Interviewer: The target is an ESAT-6-like protein from Paenibacillus.

Target sequence: MPTPSEIRGNAAAVNAAADEIRRAEARYRTEVSAAASWWQGEAGKAFADSYKEIQADINRLLSKMDGLESSLKGLAGDVQRADDERRRKLEEERRRAQEQEQRRREEEARKSAGRR

Starting minibinder: GFIDEAKDSLKELKKKNKNPDYKDLIDFGEDFLDELEEEAEDEDSPSVALNAMLVVRLVKKTLKKAGSIDQ

Here is the predicted structure of the unmutated complex.
């Protein structure tokens, strides 16, 4: 079972991958823009249409990655809250056990002091 | 690596290309990959891989839309 920290690390890795895609797309866009003036008519239209379709695919991928990052952050929070609740219950159980043991020792000490 | 695979892909598209008027498009792709290879500090990086894939995809889609290669 992954820890909240491991899950948040995975979310950060997804975001880092998305940033790599954004940088790559920015370079690609620059190069395509510089080349676009070379072609007119049917060739220019085919080139522009192809670029638009690829850009739409990249945007769709980036949207899915943003969703995944958000889902992982939510999961990490859920796991953290469950862990915190378990710790609180265990601490309460230990406190009660210590109080019961202290009362038992005090009662035994009182009994020992009174035998005399 | 990814650049070499992309170069191989452009070679295949060059063989399939029916219309020599689109030679400049394929040359653009080849020049893009040569420039990427020269400038890349790490050829295995995700950014390099993506750029190599994107230019091949652009060239292929353009040739398909133009009817210069089969779908």
């Amino acid at each position: 079972m992954p820890t909240p920290s491991e899950i948040r690390g995975n979310a950060a890795a997804v975001n880092a991958a998305a940033d790599e895609i954004r940088r790559a797309e920015a370079r690609y866009r620059t190069e395509v823009s510089a080349a676009a003036s070379w072609w007119q008519g049917e060739a220019g239209k085919a080139f522009a249409d192809s670029y638009k379709e690829i850009q739409a695919d990249i945007n769709r991928l980036l949207s899915k990655m943003d969703g995944l990052e958000s889902s992982l952050k939510g999961l990490a929070g859920d796991v953290q809250r469950a862990d915190d609740e378990r710790r609180r219950k265990l601490e309460e159980e230990r406190r009660r056990a210590q109080e019961q043991e202290q009362r038992r020792r005090e009662e035994e000490a009182r009994k020992s002091a009174g035998r005399r | 690596g990814f650049i070499d695979e992309a170069k191989d892909s452009l070679k295949e598209l060059k063989k399939k290309n029916k219309n020599p008027d689109y030679k400049d498009l394929i040359d653009f792709g080849e020049d893009f990959l040569d420039e990427l290879e020269e400038e890349a500090e790490d050829e295995d990086s995700p950014s390099v891989a993506l750029n190599a894939m994107l230019v091949v995809r652009l060239v292929k889609k353009t040739l398909k839309k133009a009817g210069s290669i089969d779908q």

All structures and binding outcomes here are computed predictions, not assay measurements.

How does the binder fare with Glu35 to Ile, Lys61 to Arg and Thr62 to Trp?

Designer: It is predicted to bind far more weakly. In the baseline, Thr62 on helix 3 rests against target Ala46 and Phe47 and hydrogen-bonds to target Ser50. Lys61 forms a salt bridge with target Glu53, while Glu35 sits near the like-charged target Glu31. The variant has no reliable pose. Tryptophan may be too bulky, but the three effects cannot be separated.

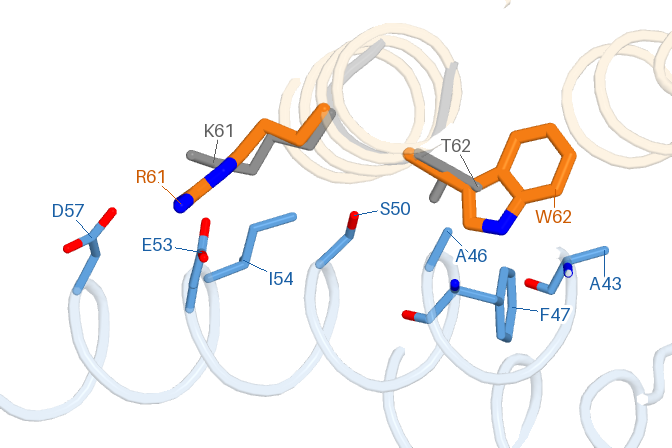
Thr62 to Trp and Lys61 to Arg are overlaid on the baseline pose, with old side chains gray, new ones orange and target residues, including Phe47, Ser50 and Glu53, blue. These views use one predicted model apiece and draw its polar contacts as dashes; a bond that most other predictions lack is treated as absent in the text.

Interviewer: What about Leu25 to Asp with Leu58 to Phe?

Designer: That design underperforms badly in silico. Leu25 on helix 2 contacts target Trp39 and Phe47, and Leu58 on helix 3 nestles among target Phe47, Ser50, Tyr51 and Ile54. The new contacts are uncertain, but burying a charge or crowding this largely hydrophobic surface could each be costly.

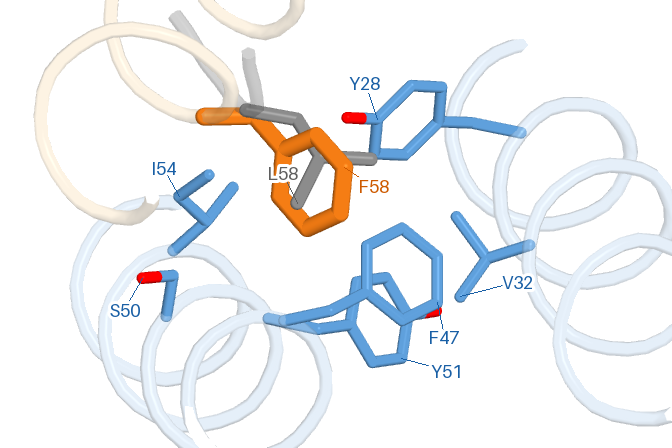
Leu58 to Phe is shown among target Phe47, Tyr51 and Ile54.

Interviewer: And Leu58 to Phe paired with Asn51 to Ile?

Designer: The pair is expected to reduce affinity sharply. Asn51 on helix 3 originally touches target Ala24, and neither replacement can be placed with confidence. Phe58 is a suspect in two designs, though neither isolates it.

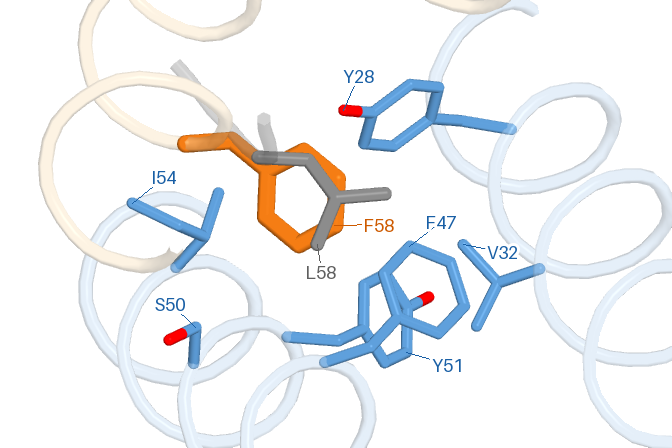
Leu58 to Phe appears with target Tyr28, Val32, Phe47 and Tyr51.

Interviewer: What does Thr62 to Asn do alone?

Designer: Predicted binding becomes much weaker, with no dependable pose. Asparagine can still make hydrogen bonds, but it lacks threonine's methyl group. The site probably needs a compact shape that bonds to target Ser50 while fitting against target Ala46 and Phe47.

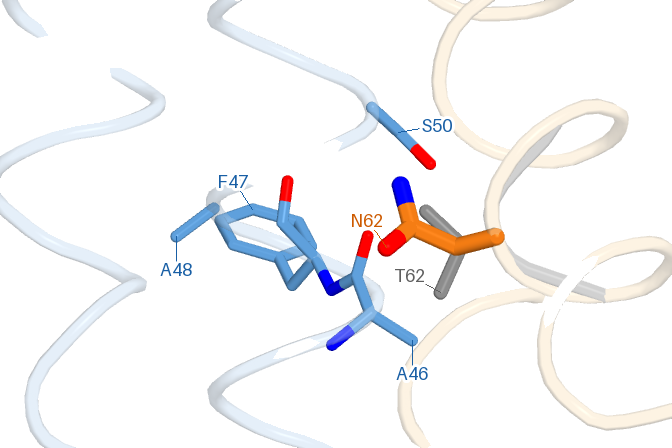
Thr62 to Asn is overlaid on the baseline pose beside target Ala46, Phe47 and Ser50.

Interviewer: How about Asn51 to Asp and Lys65 to Tyr?

Designer: Together they underperform in silico. Lys65 on helix 3 lies along target Ala46, Asp49 and Ser50 and pairs its charge with target Glu53. Tyrosine cannot make that salt bridge, a plausible cost, although the new arrangement is unresolved and Asp51 may contribute.

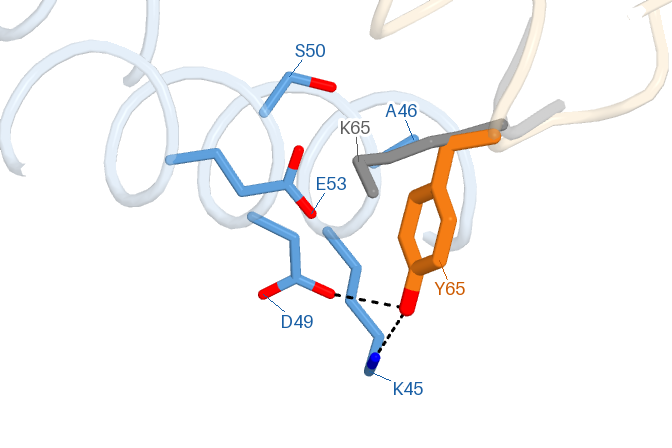
Lys65 to Tyr is shown near target Ala46, Asp49 and Glu53.

Interviewer: What happens with Phe28 to Ala?

Designer: A large reduction in affinity is expected. Phe28 on helix 2 lays its ring against target Ala35 and Trp38. No convincing pose emerges with alanine, whose methyl group presumably cannot cover that patch.

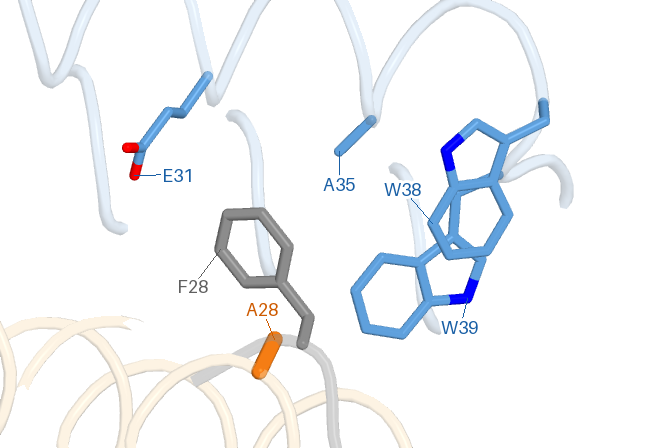
Phe28 to Ala appears beside target Ala35 and Trp38.

Interviewer: And Leu36 to Pro with Leu54 to Ile?

Designer: This design is predicted to bind much more weakly, and its placement is uncertain. Leu36 only grazes target Arg27, but proline lacks a backbone amide hydrogen and could disrupt helix 2. Leu54 on helix 3 meets target Tyr28 and Ile58, where isoleucine's different branching might also fit poorly.

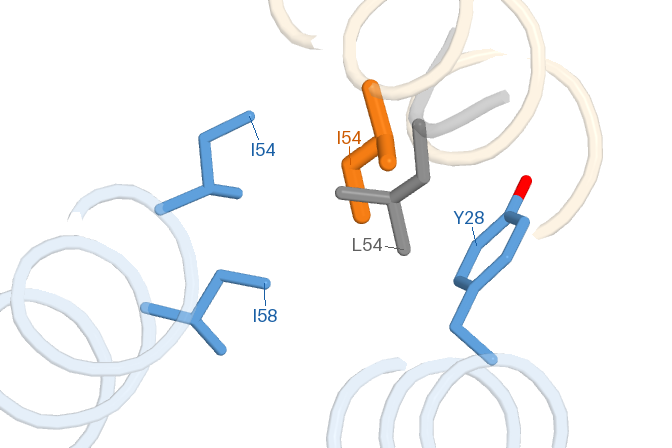
Leu54 to Ile is shown with target Tyr28, Ile54 and Ile58.

Interviewer: What about Phe28 to Asn?

Designer: It underperforms in silico, though less severely than alanine. There is no trustworthy pose to explain that difference, but both results suggest that target Ala35 and Trp38 favor a large nonpolar partner.

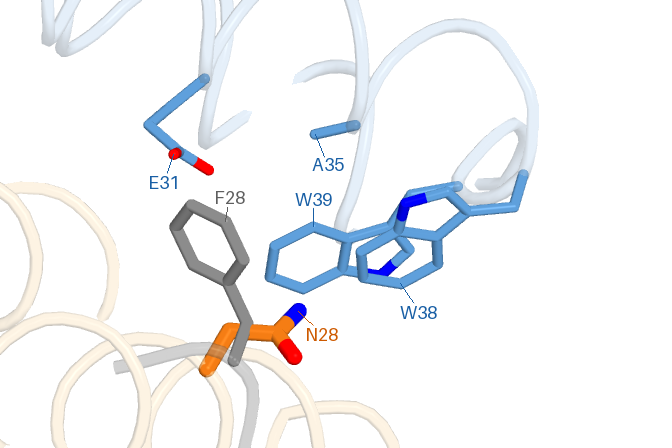
Phe28 to Asn appears near target Ala35, Trp38 and Trp39.

Interviewer: How does Asn51 to Asp fare alongside Leu54 to Met?

Designer: Predicted affinity is essentially unchanged. Asp51 keeps the contact with target Ala24 and adds a salt bridge to target Arg27. Flexible Met54 still reaches target Tyr28 and Ile58 and also touches Ala24. These extra contacts bring no net advantage, so the starting design remains the baseline.

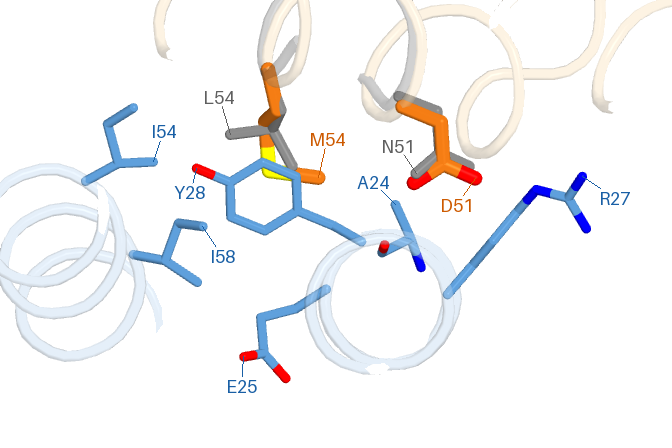
Leu54 to Met and Asn51 to Asp are shown with target Ala24, Arg27 and Tyr28.

Interviewer: And Leu54 to Val by itself?

Designer: That substitution is expected to reduce affinity. The pose is unreliable, but valine is shorter than leucine or methionine and may fall short of target Tyr28 and Ile58. It is also less suited to a helix.

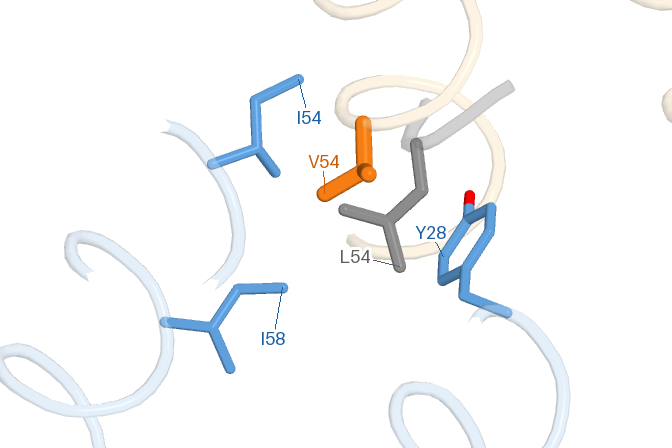
Leu54 to Val appears beside target Tyr28 and Ile58.

Interviewer: What does Leu58 to Tyr do?

Designer: The design is predicted to bind more weakly, without a well-defined pose. Leucine fits among target Phe47, Ser50, Tyr51 and Ile54, and I infer that a rigid ring with a polar hydroxyl is harder to accommodate there.

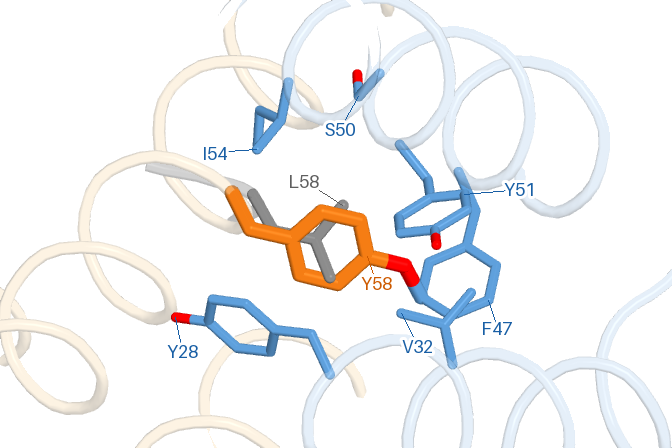
Leu58 to Tyr is shown among target Phe47, Ser50, Tyr51 and Ile54.

Interviewer: What about Phe32 to Trp with Ser47 to Gln?

Designer: This design outperforms the baseline in silico. On helix 2, Phe32 contacts target Glu31, whereas the larger Trp32 also reaches target Tyr28 and Val32. On helix 3, Ser47 hardly reaches the target, but Gln47 lies against target Arg23 and hydrogen-bonds to the side chain of target Glu20 and the backbone of Glu20 and Ala24. Greater reach may help at either position. Both substitutions enter the baseline.

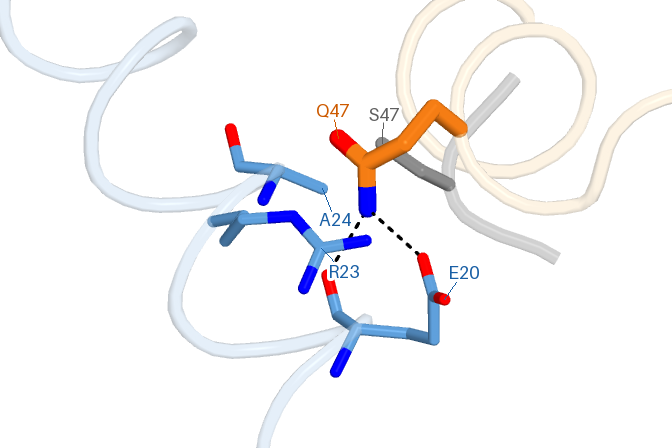
Ser47 to Gln appears with target Glu20, Arg23 and Ala24.

Interviewer: From there, how do Leu25 to Tyr, Leu58 to Met and Thr62 to Ser fare?

Designer: They are expected to reduce affinity greatly. All three original residues touch target Phe47, so changing their shapes together may loosen the packing around that ring. With no credible pose and three simultaneous changes, none can be singled out.

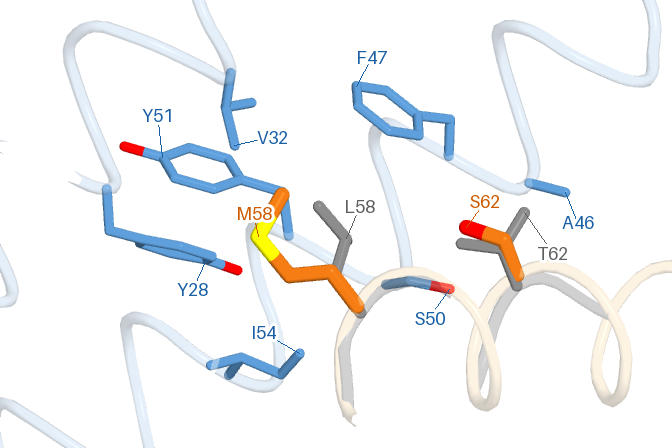
Leu58 to Met and Thr62 to Ser are overlaid on the baseline pose near target Phe47, Ser50 and Tyr51.

Interviewer: And Asn51 to Ile alone?

Designer: It underperforms by a wide margin in silico. Ile51 retains target Ala24 and adds target Tyr28, but its neighbors' contacts shift. Binder Gln47 loses its hydrogen bond to the backbone of target Glu20 and its contact with target Arg23, while binder Leu50 trades target Ala24 for target Leu61. That rearrangement may outweigh the added packing. It also means Phe58 need not explain the earlier result for that pair.

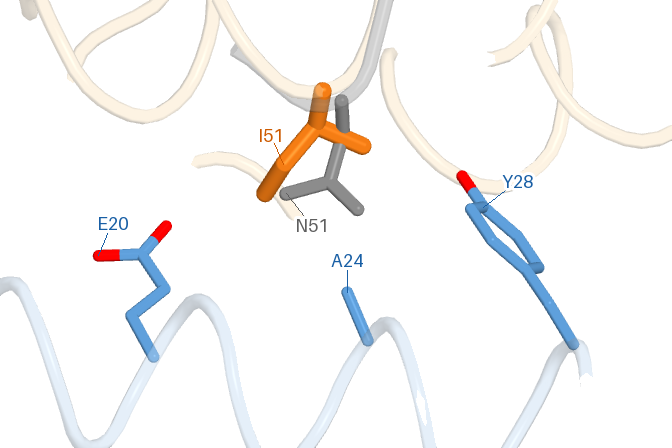
Asn51 to Ile is shown near target Glu20, Ala24 and Tyr28, with the old binder overlaid on the new pose.

Interviewer: What happens with Lys61 to Leu?

Designer: The design is predicted to bind more tightly and becomes the baseline. Leucine keeps lysine's packing against target Ser50, Glu53 and Ile54 but gives up the Glu53 salt bridge, and binder Trp32 loses contact with target Val32. The contacts therefore don't explain the gain. Perhaps leucine is simply cheaper to bury than a charged lysine.

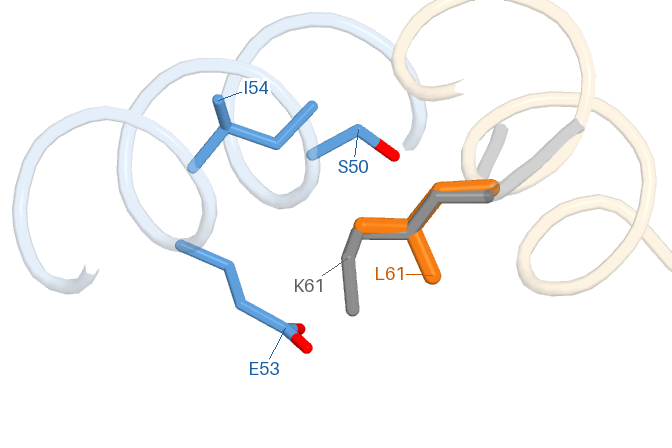
Lys61 to Leu appears beside target Ser50, Glu53 and Ile54.

Interviewer: How about Phe28 to Trp, Leu54 to Phe and Ala66 to Val?

Designer: Together they are expected to enhance affinity, and all three are kept. In the current baseline, Phe28 touches target Ala35 and Phe47; Trp28 holds both and adds target Trp38. Leu54 meets target Ala24 and Tyr28, whereas Phe54 spans target Tyr28, Val32, Tyr51 and Ile54. Val66 on helix 3, like the alanine, only skims the target.

Elsewhere, binder Gln47 gains packing with target Ala24, binder Leu50 gains a backbone hydrogen bond to target Tyr28, and binder Leu61 loses target Ile54. Broader aromatic packing is a plausible explanation, but no substitution is isolated.

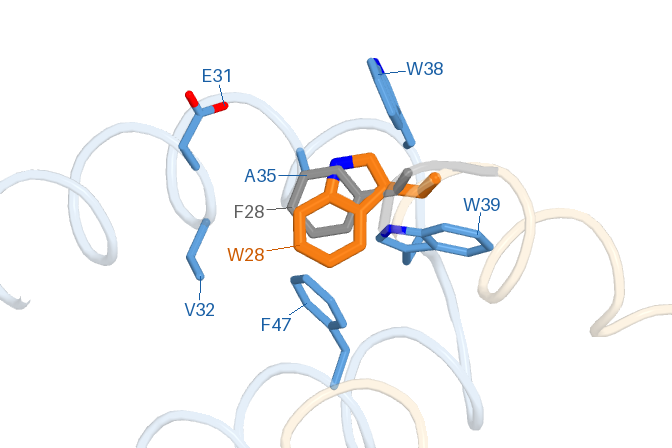
Phe28 to Trp is shown with target Ala35, Trp38 and Phe47.

Interviewer: Which design is best overall?

Designer: The one carrying Phe28 to Trp, Phe32 to Trp, Ser47 to Gln, Leu54 to Phe, Lys61 to Leu and Ala66 to Val. It is predicted to bind far more tightly than the start, with a confidently modelled interface.

Final sequence: GFIDEAKDSLKELKKKNKNPDYKDLIDWGEDWLDELEEEAEDEDSPQVALNAMFVVRLVKLTLKKVGSIDQ

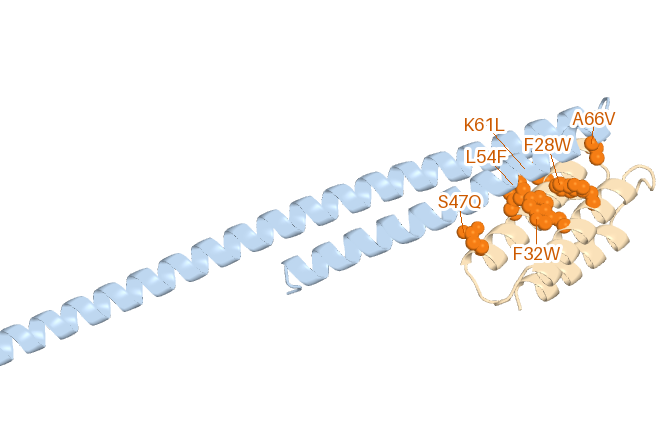
The final complex shows the target in pale blue and the binder in pale orange, with side chains that differ from the start as orange spheres.

Interviewer: So what does this target want from a binder?

Designer: The predictions favor a hydrophobic face on helices 2 and 3 that covers target Tyr28, Trp38, Trp39, Phe47 and Tyr51. The best design uses large aromatics at binder positions 28, 32 and 54, leucines at 25, 58 and 61, and a compact threonine at 62 that hydrogen-bonds to target Ser50. Around that face, binder Gln47 bonds to target Glu20, binder Glu35 and Glu39 pair with target Arg27, and binder Arg57 and Lys65 pair with target Asp57 and Glu53, respectively, though no design isolates these polar contacts.

Single substitutions argue against shrinking binder positions 28 or 54, and against isoleucine at 51, tyrosine at 58 or asparagine at 62. A charge at 25 and proline within helix 2 also look risky, but only on evidence from combined changes. At the positions explored, the predictions appear to reward a good fit more than an extra salt bridge.